# Fitting a helical minibinder to a nucleotidyltransferase domain

How does a protein grip a surface that water already suits so well? The site considered here, on a polymerase beta nucleotidyltransferase domain-containing protein from Bacillota, combines glutamate-rich helices with loops bearing basic, polar and a few hydrophobic side chains. A binder that covers a polar group takes away its water and has to offer something in return.

The target sequence is: MENTGIKPQVIHEICHLAEQYGIDKVILFGSRARGDYKRVSDIDLAVSGKDVVRFALDVEEETSTLLKFDVVDLNSAMQQELRDSIAAEGRVLYEKI

The starting binder, a helical miniprotein of 89 residues, is: SQKEKKAALDFILREGRAILLEMVRESNRLKNQVAAAAGGQTAGQNYNAARAGSKSPAAREVLAIHDFFASLMRGFREELRALIKRILQ

All structures and binding effects described here are predicted by computation, and none is an experimental measurement.

## Side chains along the binder's three helices

What happens with leucine in place of Asp10, in the binder's first helix, and alanine in place of Leu80, in its third? The design comes out behind the start in the prediction. One replacement removes a negative charge and the other shrinks a hydrophobic side chain. Neither this design nor the start can be placed reliably on the target, so there are no contacts to explain the difference.

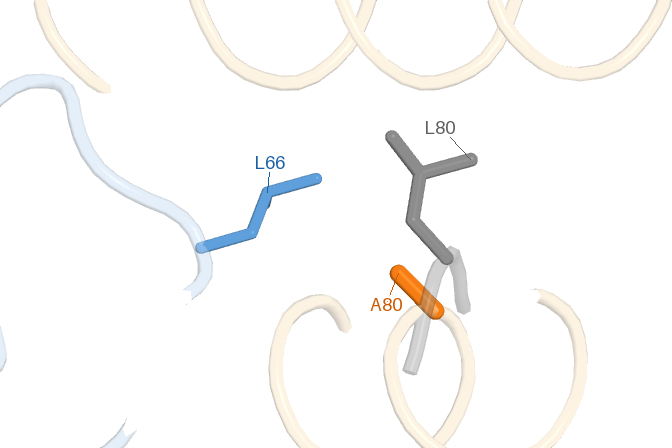
Alanine in place of binder Leu80 is shown with target Leu66, with the old side chain in gray, the new one in orange and the target residue in blue. Here and below, any dashes link polar atoms that lie close in one sampled model; some don't hold up in repeat predictions, and the text doesn't count them.

How does glutamate fare in place of Leu21, further along the first helix? It falls behind the start in the prediction. A carboxylate is harder to take out of water than leucine's hydrocarbon, which could matter if this position is covered, but the binder's placement remains uncertain.

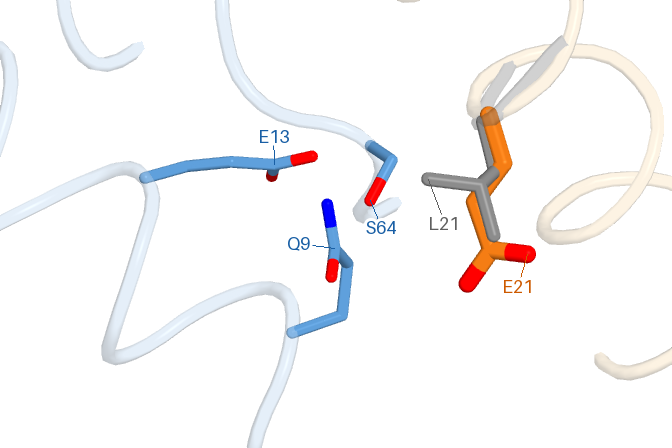
Glutamate in place of binder Leu21 is shown with target Gln9, Glu13 and Ser64.

What about asparagine in place of both Val24 in the first helix and Tyr47 in the second? The prediction puts this pair behind the start. A branched hydrocarbon and an aromatic ring each give way to a small polar amide. Without a dependable model of the complex, we cannot say which loss matters.

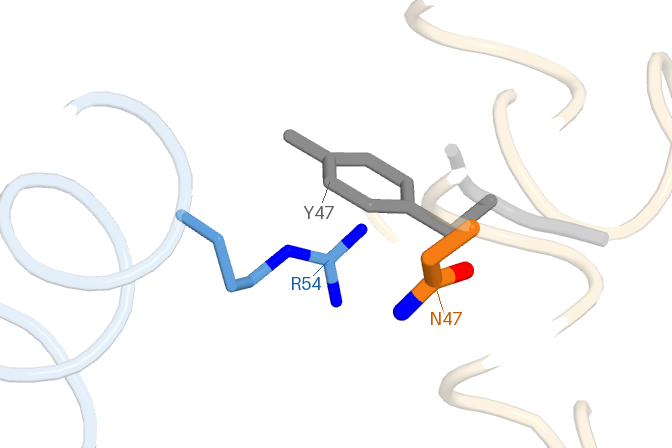
Asparagine in place of binder Tyr47 is shown with target Arg54, with the old binder laid onto the new pose.

What does serine do in place of Leu21? This design comes out behind the start in the prediction, again with no settled position on the target. Since a small neutral residue and a charged one both trail leucine, a reasonable inference is that binder position 21 benefits from hydrophobic bulk.

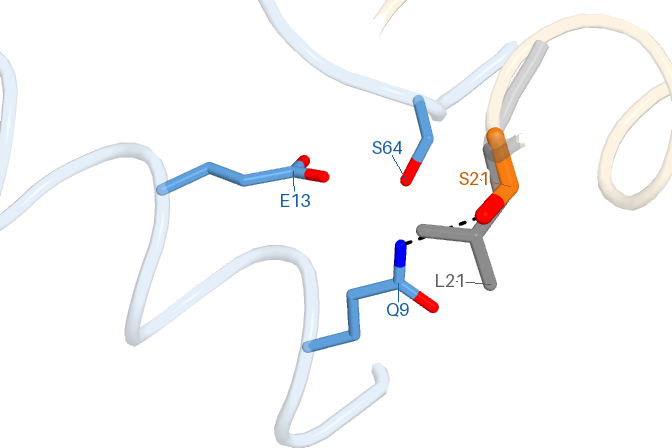
Serine in place of binder Leu21 is shown with target Gln9, Glu13 and Ser64.

How does the second helix take glutamate in place of Asn48 together with lysine in place of Arg51? In the prediction, the result is behind the start. The pair adds an acid and exchanges one positive group for another, but no trustworthy contacts connect either change to the outcome.

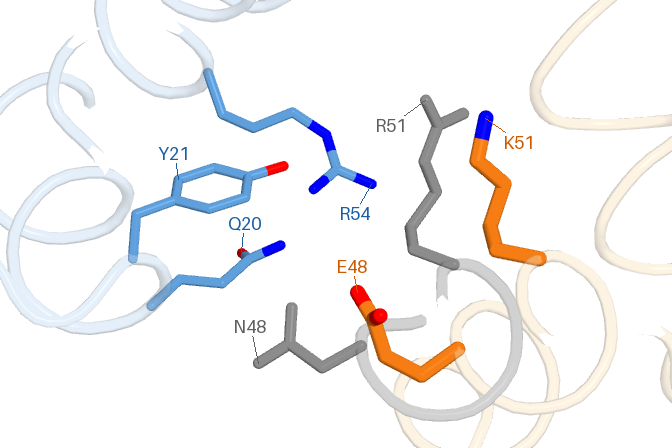
Glutamate in place of binder Asn48 and lysine in place of binder Arg51 are shown with target Gln20, Tyr21 and Arg54.

And methionine alone in place of Arg51? It too lands behind the start in the prediction. Methionine keeps a long, flexible side chain while dropping the charge and the hydrogen-bond donors. The complex is too uncertain to show why that matters.

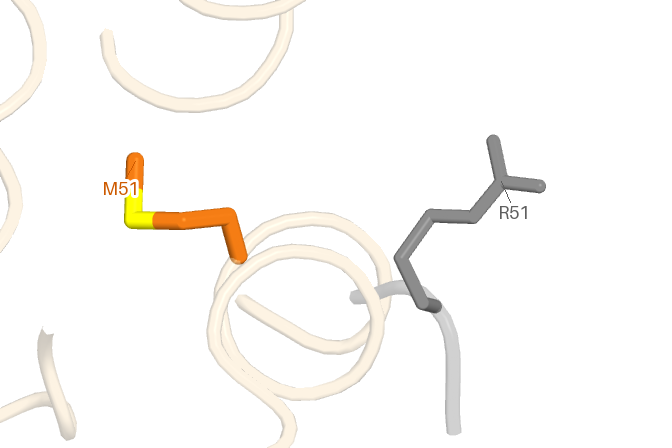
Methionine in place of binder Arg51 is shown with the old binder laid onto the new pose and no target residue near enough to draw.

What follows from leucine in place of Arg17 in the first helix and alanine in place of Arg81 in the third? The design comes out behind the start in the prediction. Two positive charges disappear at once, and with no reliable placement their effects cannot be told apart.

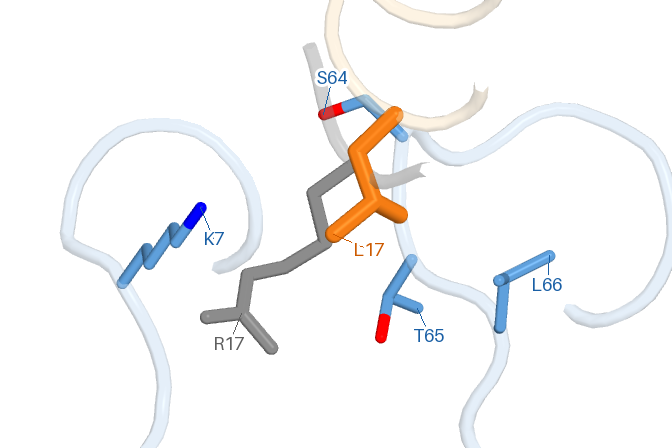
Leucine in place of binder Arg17 is shown with target Lys7, Ser64, Thr65 and Leu66.

What if charge is added, with arginine in place of both Gly16 in the first helix and Tyr47 in the second? This is predicted to come out behind, leaving the start as the best design so far. Both designs that give up binder Tyr47 trail, but each carries another replacement and neither yields contacts we can interpret.

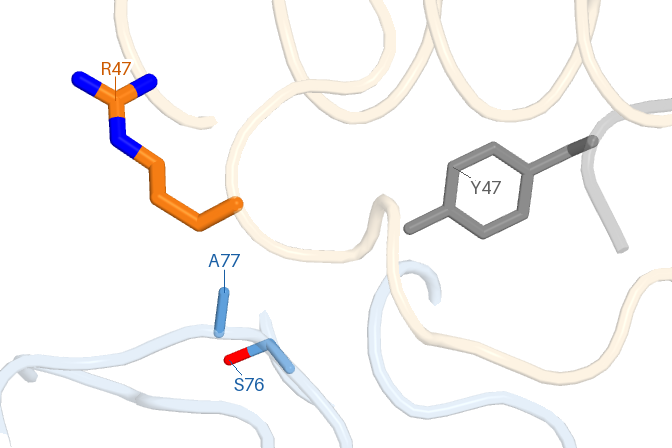
Arginine in place of binder Tyr47 is shown with target Ser76 and Ala77, with the old binder laid onto the new pose.

## Where the target's acidic helix meets a loop

What difference does lysine make in place of Arg77, in the binder's third helix? It comes out far ahead in the prediction, and Lys77 is carried forward in the best design so far. Where the arginine version has no well-defined position on the target, this one does. Binder Lys77 forms hydrogen bonds to the backbone of target Glu60, Thr63 and Thr65 and rests against target Leu66.

Here a target helix ends and becomes a loop, an arrangement that typically leaves backbone carbonyl oxygens without partners. Lysine's compact ammonium group probably fits among them better than arginine's broad, flat guanidinium. Both carry the same charge, so shape is the likely distinction.

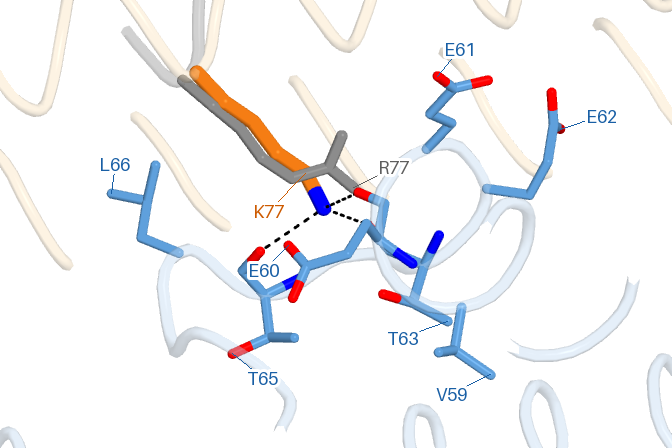
Lysine in place of binder Arg77 is shown with target Val59, Glu60, Glu61, Glu62, Thr63, Thr65 and Leu66.

With Lys77 present, what comes of glutamate in place of Val24 and, in the third helix, leucine in place of Ala70? The prediction puts the design far behind the best so far. Beforehand, binder Val24 lies against target Glu13, Thr63 and Ser64, and binder Ala70 against target Glu61. Afterward, the binder can no longer be placed with confidence. The new glutamate may be repelled by target Glu13, or the leucine may crowd a space that suits alanine, and this pair cannot separate those possibilities.

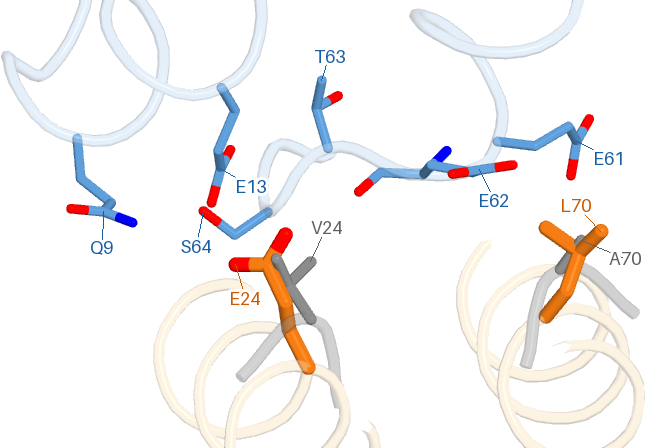
Glutamate in place of binder Val24 and leucine in place of binder Ala70 are shown with target Gln9, Glu13, Glu61, Glu62, Thr63 and Ser64.

## The binder's first helix and the target's loops

What does a charge reversal bring, with aspartate in place of Arg17? The design comes out ahead in the prediction, so Asp17 joins Lys77 in the best design so far. The old arginine presses against target Lys7, putting positive charges side by side. Aspartate forms a salt bridge with that lysine, contacts target Thr65 and hydrogen-bonds to the backbone of target Leu66. Turning repulsion into attraction plausibly explains the gain.

Other contacts shift as well. Binder Ser27 and Lys31 gain hydrogen bonds to target Glu62 and Gln20, respectively. Binder Tyr47 loses its contacts with target Tyr21 and Arg54, and binder His66 no longer packs against target Glu62.

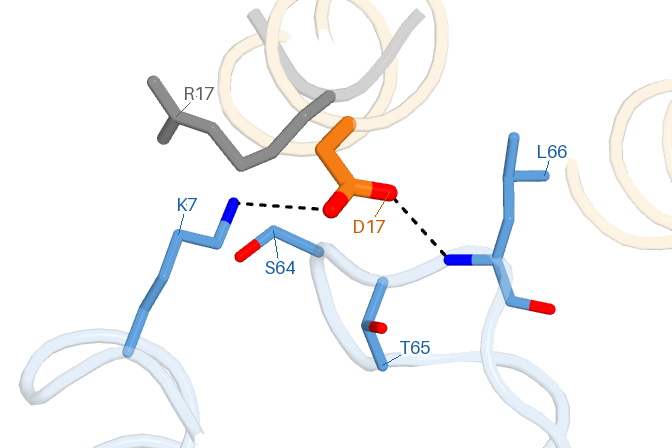
Aspartate in place of binder Arg17 is shown with target Lys7, Ser64, Thr65 and Leu66.

How does the first helix respond to phenylalanine in place of Leu20 and alanine in place of Val24? This design drops far behind the best so far in the prediction. Phenylalanine meets the same target residues as leucine does: Ser64, Thr65 and Leu66. Alanine gives up valine's packing against target Glu13, Thr63 and Ser64 and only grazes Glu62.

Elsewhere, binder Arg81 gains contact with target Leu66, but binder Lys77 loses a hydrogen bond to target Thr63, and binder Asn48 and Leu88 come away from target Tyr21 and Val40, respectively. A larger side chain one turn from a smaller one may change how the helix sits, though neither replacement can be blamed alone.

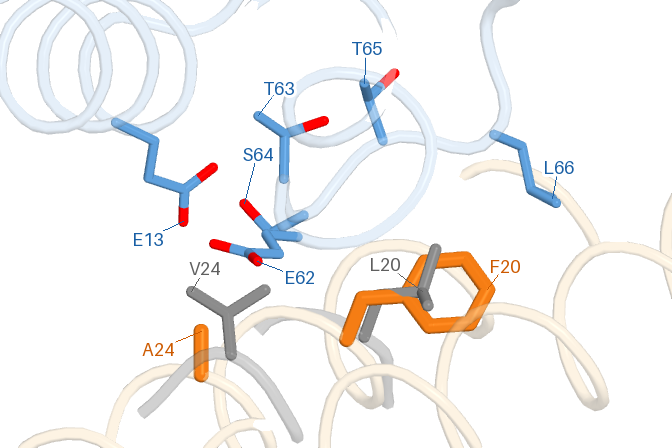
Phenylalanine in place of binder Leu20 and alanine in place of binder Val24 are shown with target Glu13, Glu62, Thr63, Ser64, Thr65 and Leu66.

What should we expect from glutamate in place of Arg14 in the first helix, with isoleucine in place of Gly44 in the second? The pair comes out far ahead in the prediction, and both replacements enter the best design so far. Binder Arg14 only brushes target Arg39, whereas glutamate forms salt bridges with both Arg39 and Lys7 of the target. Binder Gly44 hardly reaches target Gln20, whereas isoleucine packs against it.

Binder Tyr47, His66 and Ala70 also settle against target Tyr21, Glu62 and Glu61, respectively. Binder Val24 loses its packing on target Glu13 and Thr63, and binder Asp17 loses its packing on target Lys7 while keeping the salt bridge. Better charge matching could account for the outcome, as could added contact and a steadier helix once glycine is gone. The credit belongs to the pair.

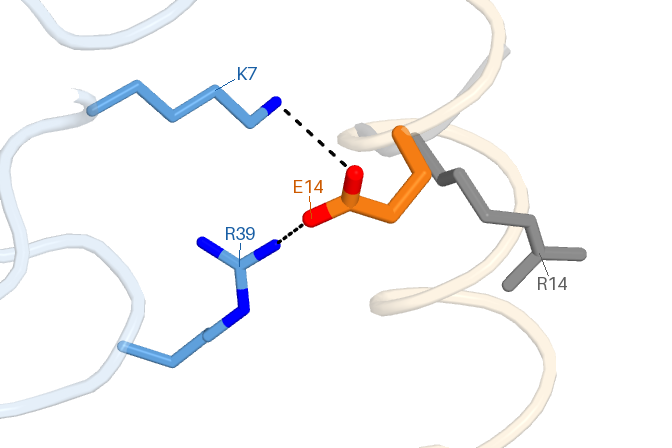
Glutamate in place of binder Arg14 is shown with target Lys7 and Arg39.

With Glu14 now a turn away on the binder, how does threonine do in place of Asp17? It comes out behind the best design so far in the prediction, and aspartate stays. Threonine touches target Lys7 but cannot form a salt bridge, and it loses the contact with target Thr65 and the hydrogen bond to the target's Leu66 backbone. Binder Ala70 also parts from target Glu61. This suggests that aspartate contributes through its own carboxylate, beyond simply removing arginine's repulsion.

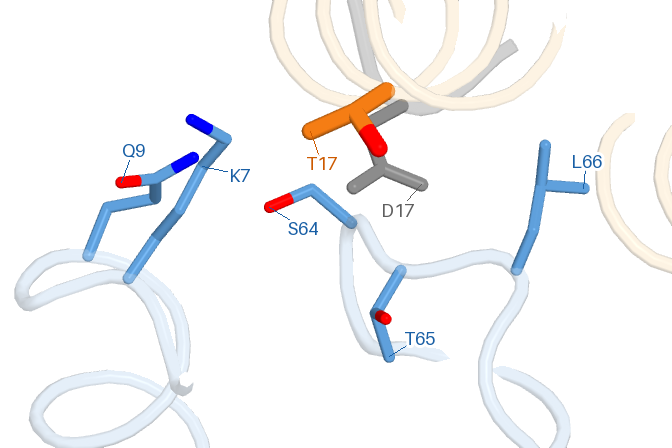
Threonine in place of binder Asp17 is shown with target Lys7, Gln9, Ser64, Thr65 and Leu66.

## Nonpolar side chains around the target's loops

What is the effect of valine in place of Ile12 in the first helix? The prediction has it about level with the best design so far, which keeps isoleucine. Either side chain makes only glancing contact with target Leu66, so trimming a carbon probably removes little from the interface.

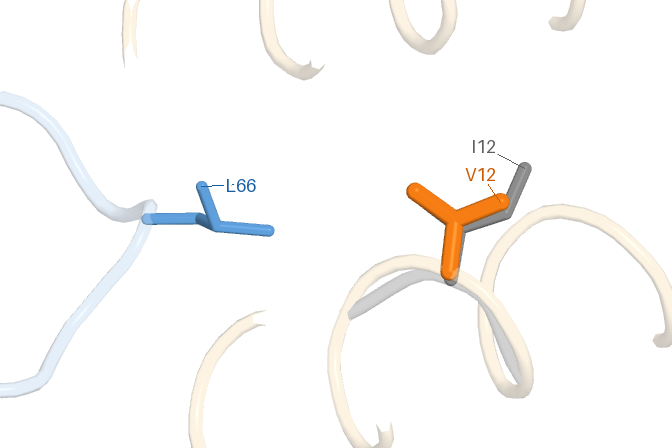
Valine in place of binder Ile12 is shown with target Leu66.

One position along, what about methionine in place of Leu13? The designs come out roughly even in the prediction, and leucine is retained. Leucine lies against target Arg39 and Leu66, while methionine keeps Arg39 and exchanges Leu66 for Val40 and Leu67. The more flexible side chain appears to find different packing of similar worth.

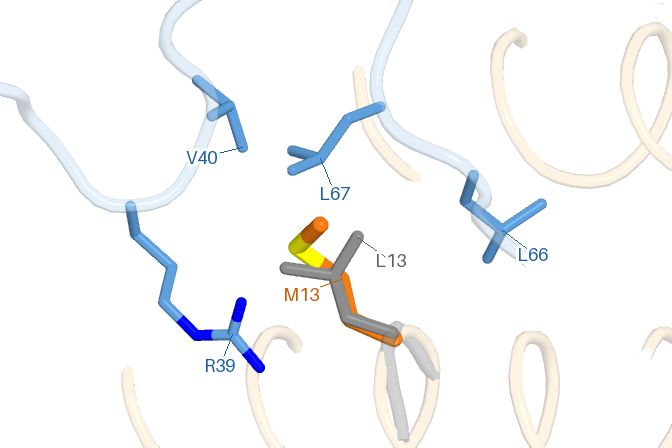
Methionine in place of binder Leu13 is shown with target Arg39, Val40, Leu66 and Leu67.

What if valine in place of Ile12 is combined with isoleucine in place of Val24? The predicted result is essentially a tie, and the best design so far is unchanged. Binder position 12 still only skims target Leu66. In this background binder Val24 lightly touches target Glu13, Glu62, Thr63 and Ser64, while isoleucine packs against Glu62, Thr63 and Ser64. Binder Asp17, Met73 and Ile84 gain contacts with target Ser64, Glu61 and Leu66, respectively. Since valine at position 12 makes little difference alone, isoleucine at 24 seems to be tolerated without benefit, and its added contacts are no guide to the outcome.

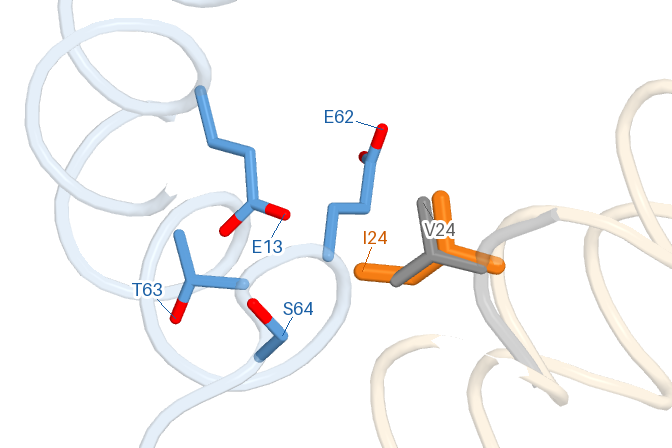
Isoleucine in place of binder Val24 is shown with target Glu13, Glu62, Thr63 and Ser64.

## The interface as a whole

The best design overall has glutamate in place of Arg14, aspartate in place of Arg17, isoleucine in place of Gly44 and lysine in place of Arg77. It comes out far ahead of the start in the prediction, and its interface is modelled with confidence.

Its sequence is: SQKEKKAALDFILEEGDAILLEMVRESNRLKNQVAAAAGGQTAIQNYNAARAGSKSPAAREVLAIHDFFASLMRGFKEELRALIKRILQ

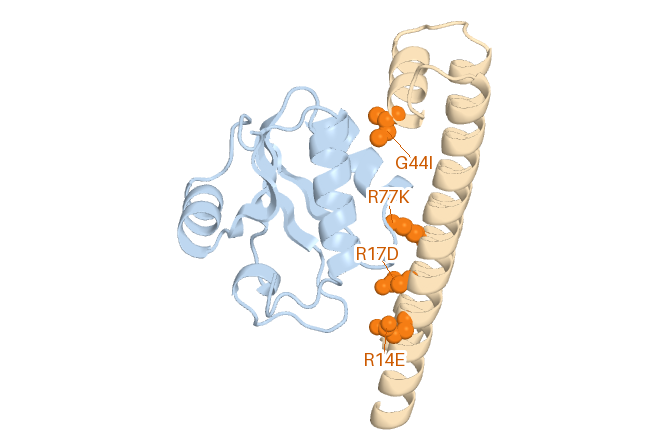
The whole final complex is shown with the target in pale blue, the binder in pale orange and the side chains that differ from the start as orange spheres.

So what does this target want from a binder? The predictions most clearly favor lysine at binder position 77, donating hydrogen bonds to the target backbone where the acidic helix ends. Nearby in the model, binder Arg74 and Arg81 pair with target Glu61 and Glu60. Opposite the target's Lys7 and Arg39, the predictions favor acids: aspartate at position 17 and glutamate at 14, with binder Asp10 also bridging to Arg39. The evidence for Glu14 is shared with binder Ile44, which covers target Gln20 while binder Tyr47 rests on target Tyr21.

Around these polar contacts, the predictions favor medium-sized aliphatic side chains. Binder Leu13, Leu20 and Leu80 gather on target Leu66, binder Leu9 and Leu88 meet target Val40, and binder Leu21 lies against target Gln9 and Ser64. Conservative hydrophobic replacements are tolerated at binder positions 12, 13 and 24.

On the binder, the predictions argue against arginine at 77, arginine or threonine at 17, glutamate or serine at 21, and methionine at 51. Less certainly, because these replacements come only in pairs, they also argue against a polar or very small side chain at 24 and extra bulk at 20 or 70.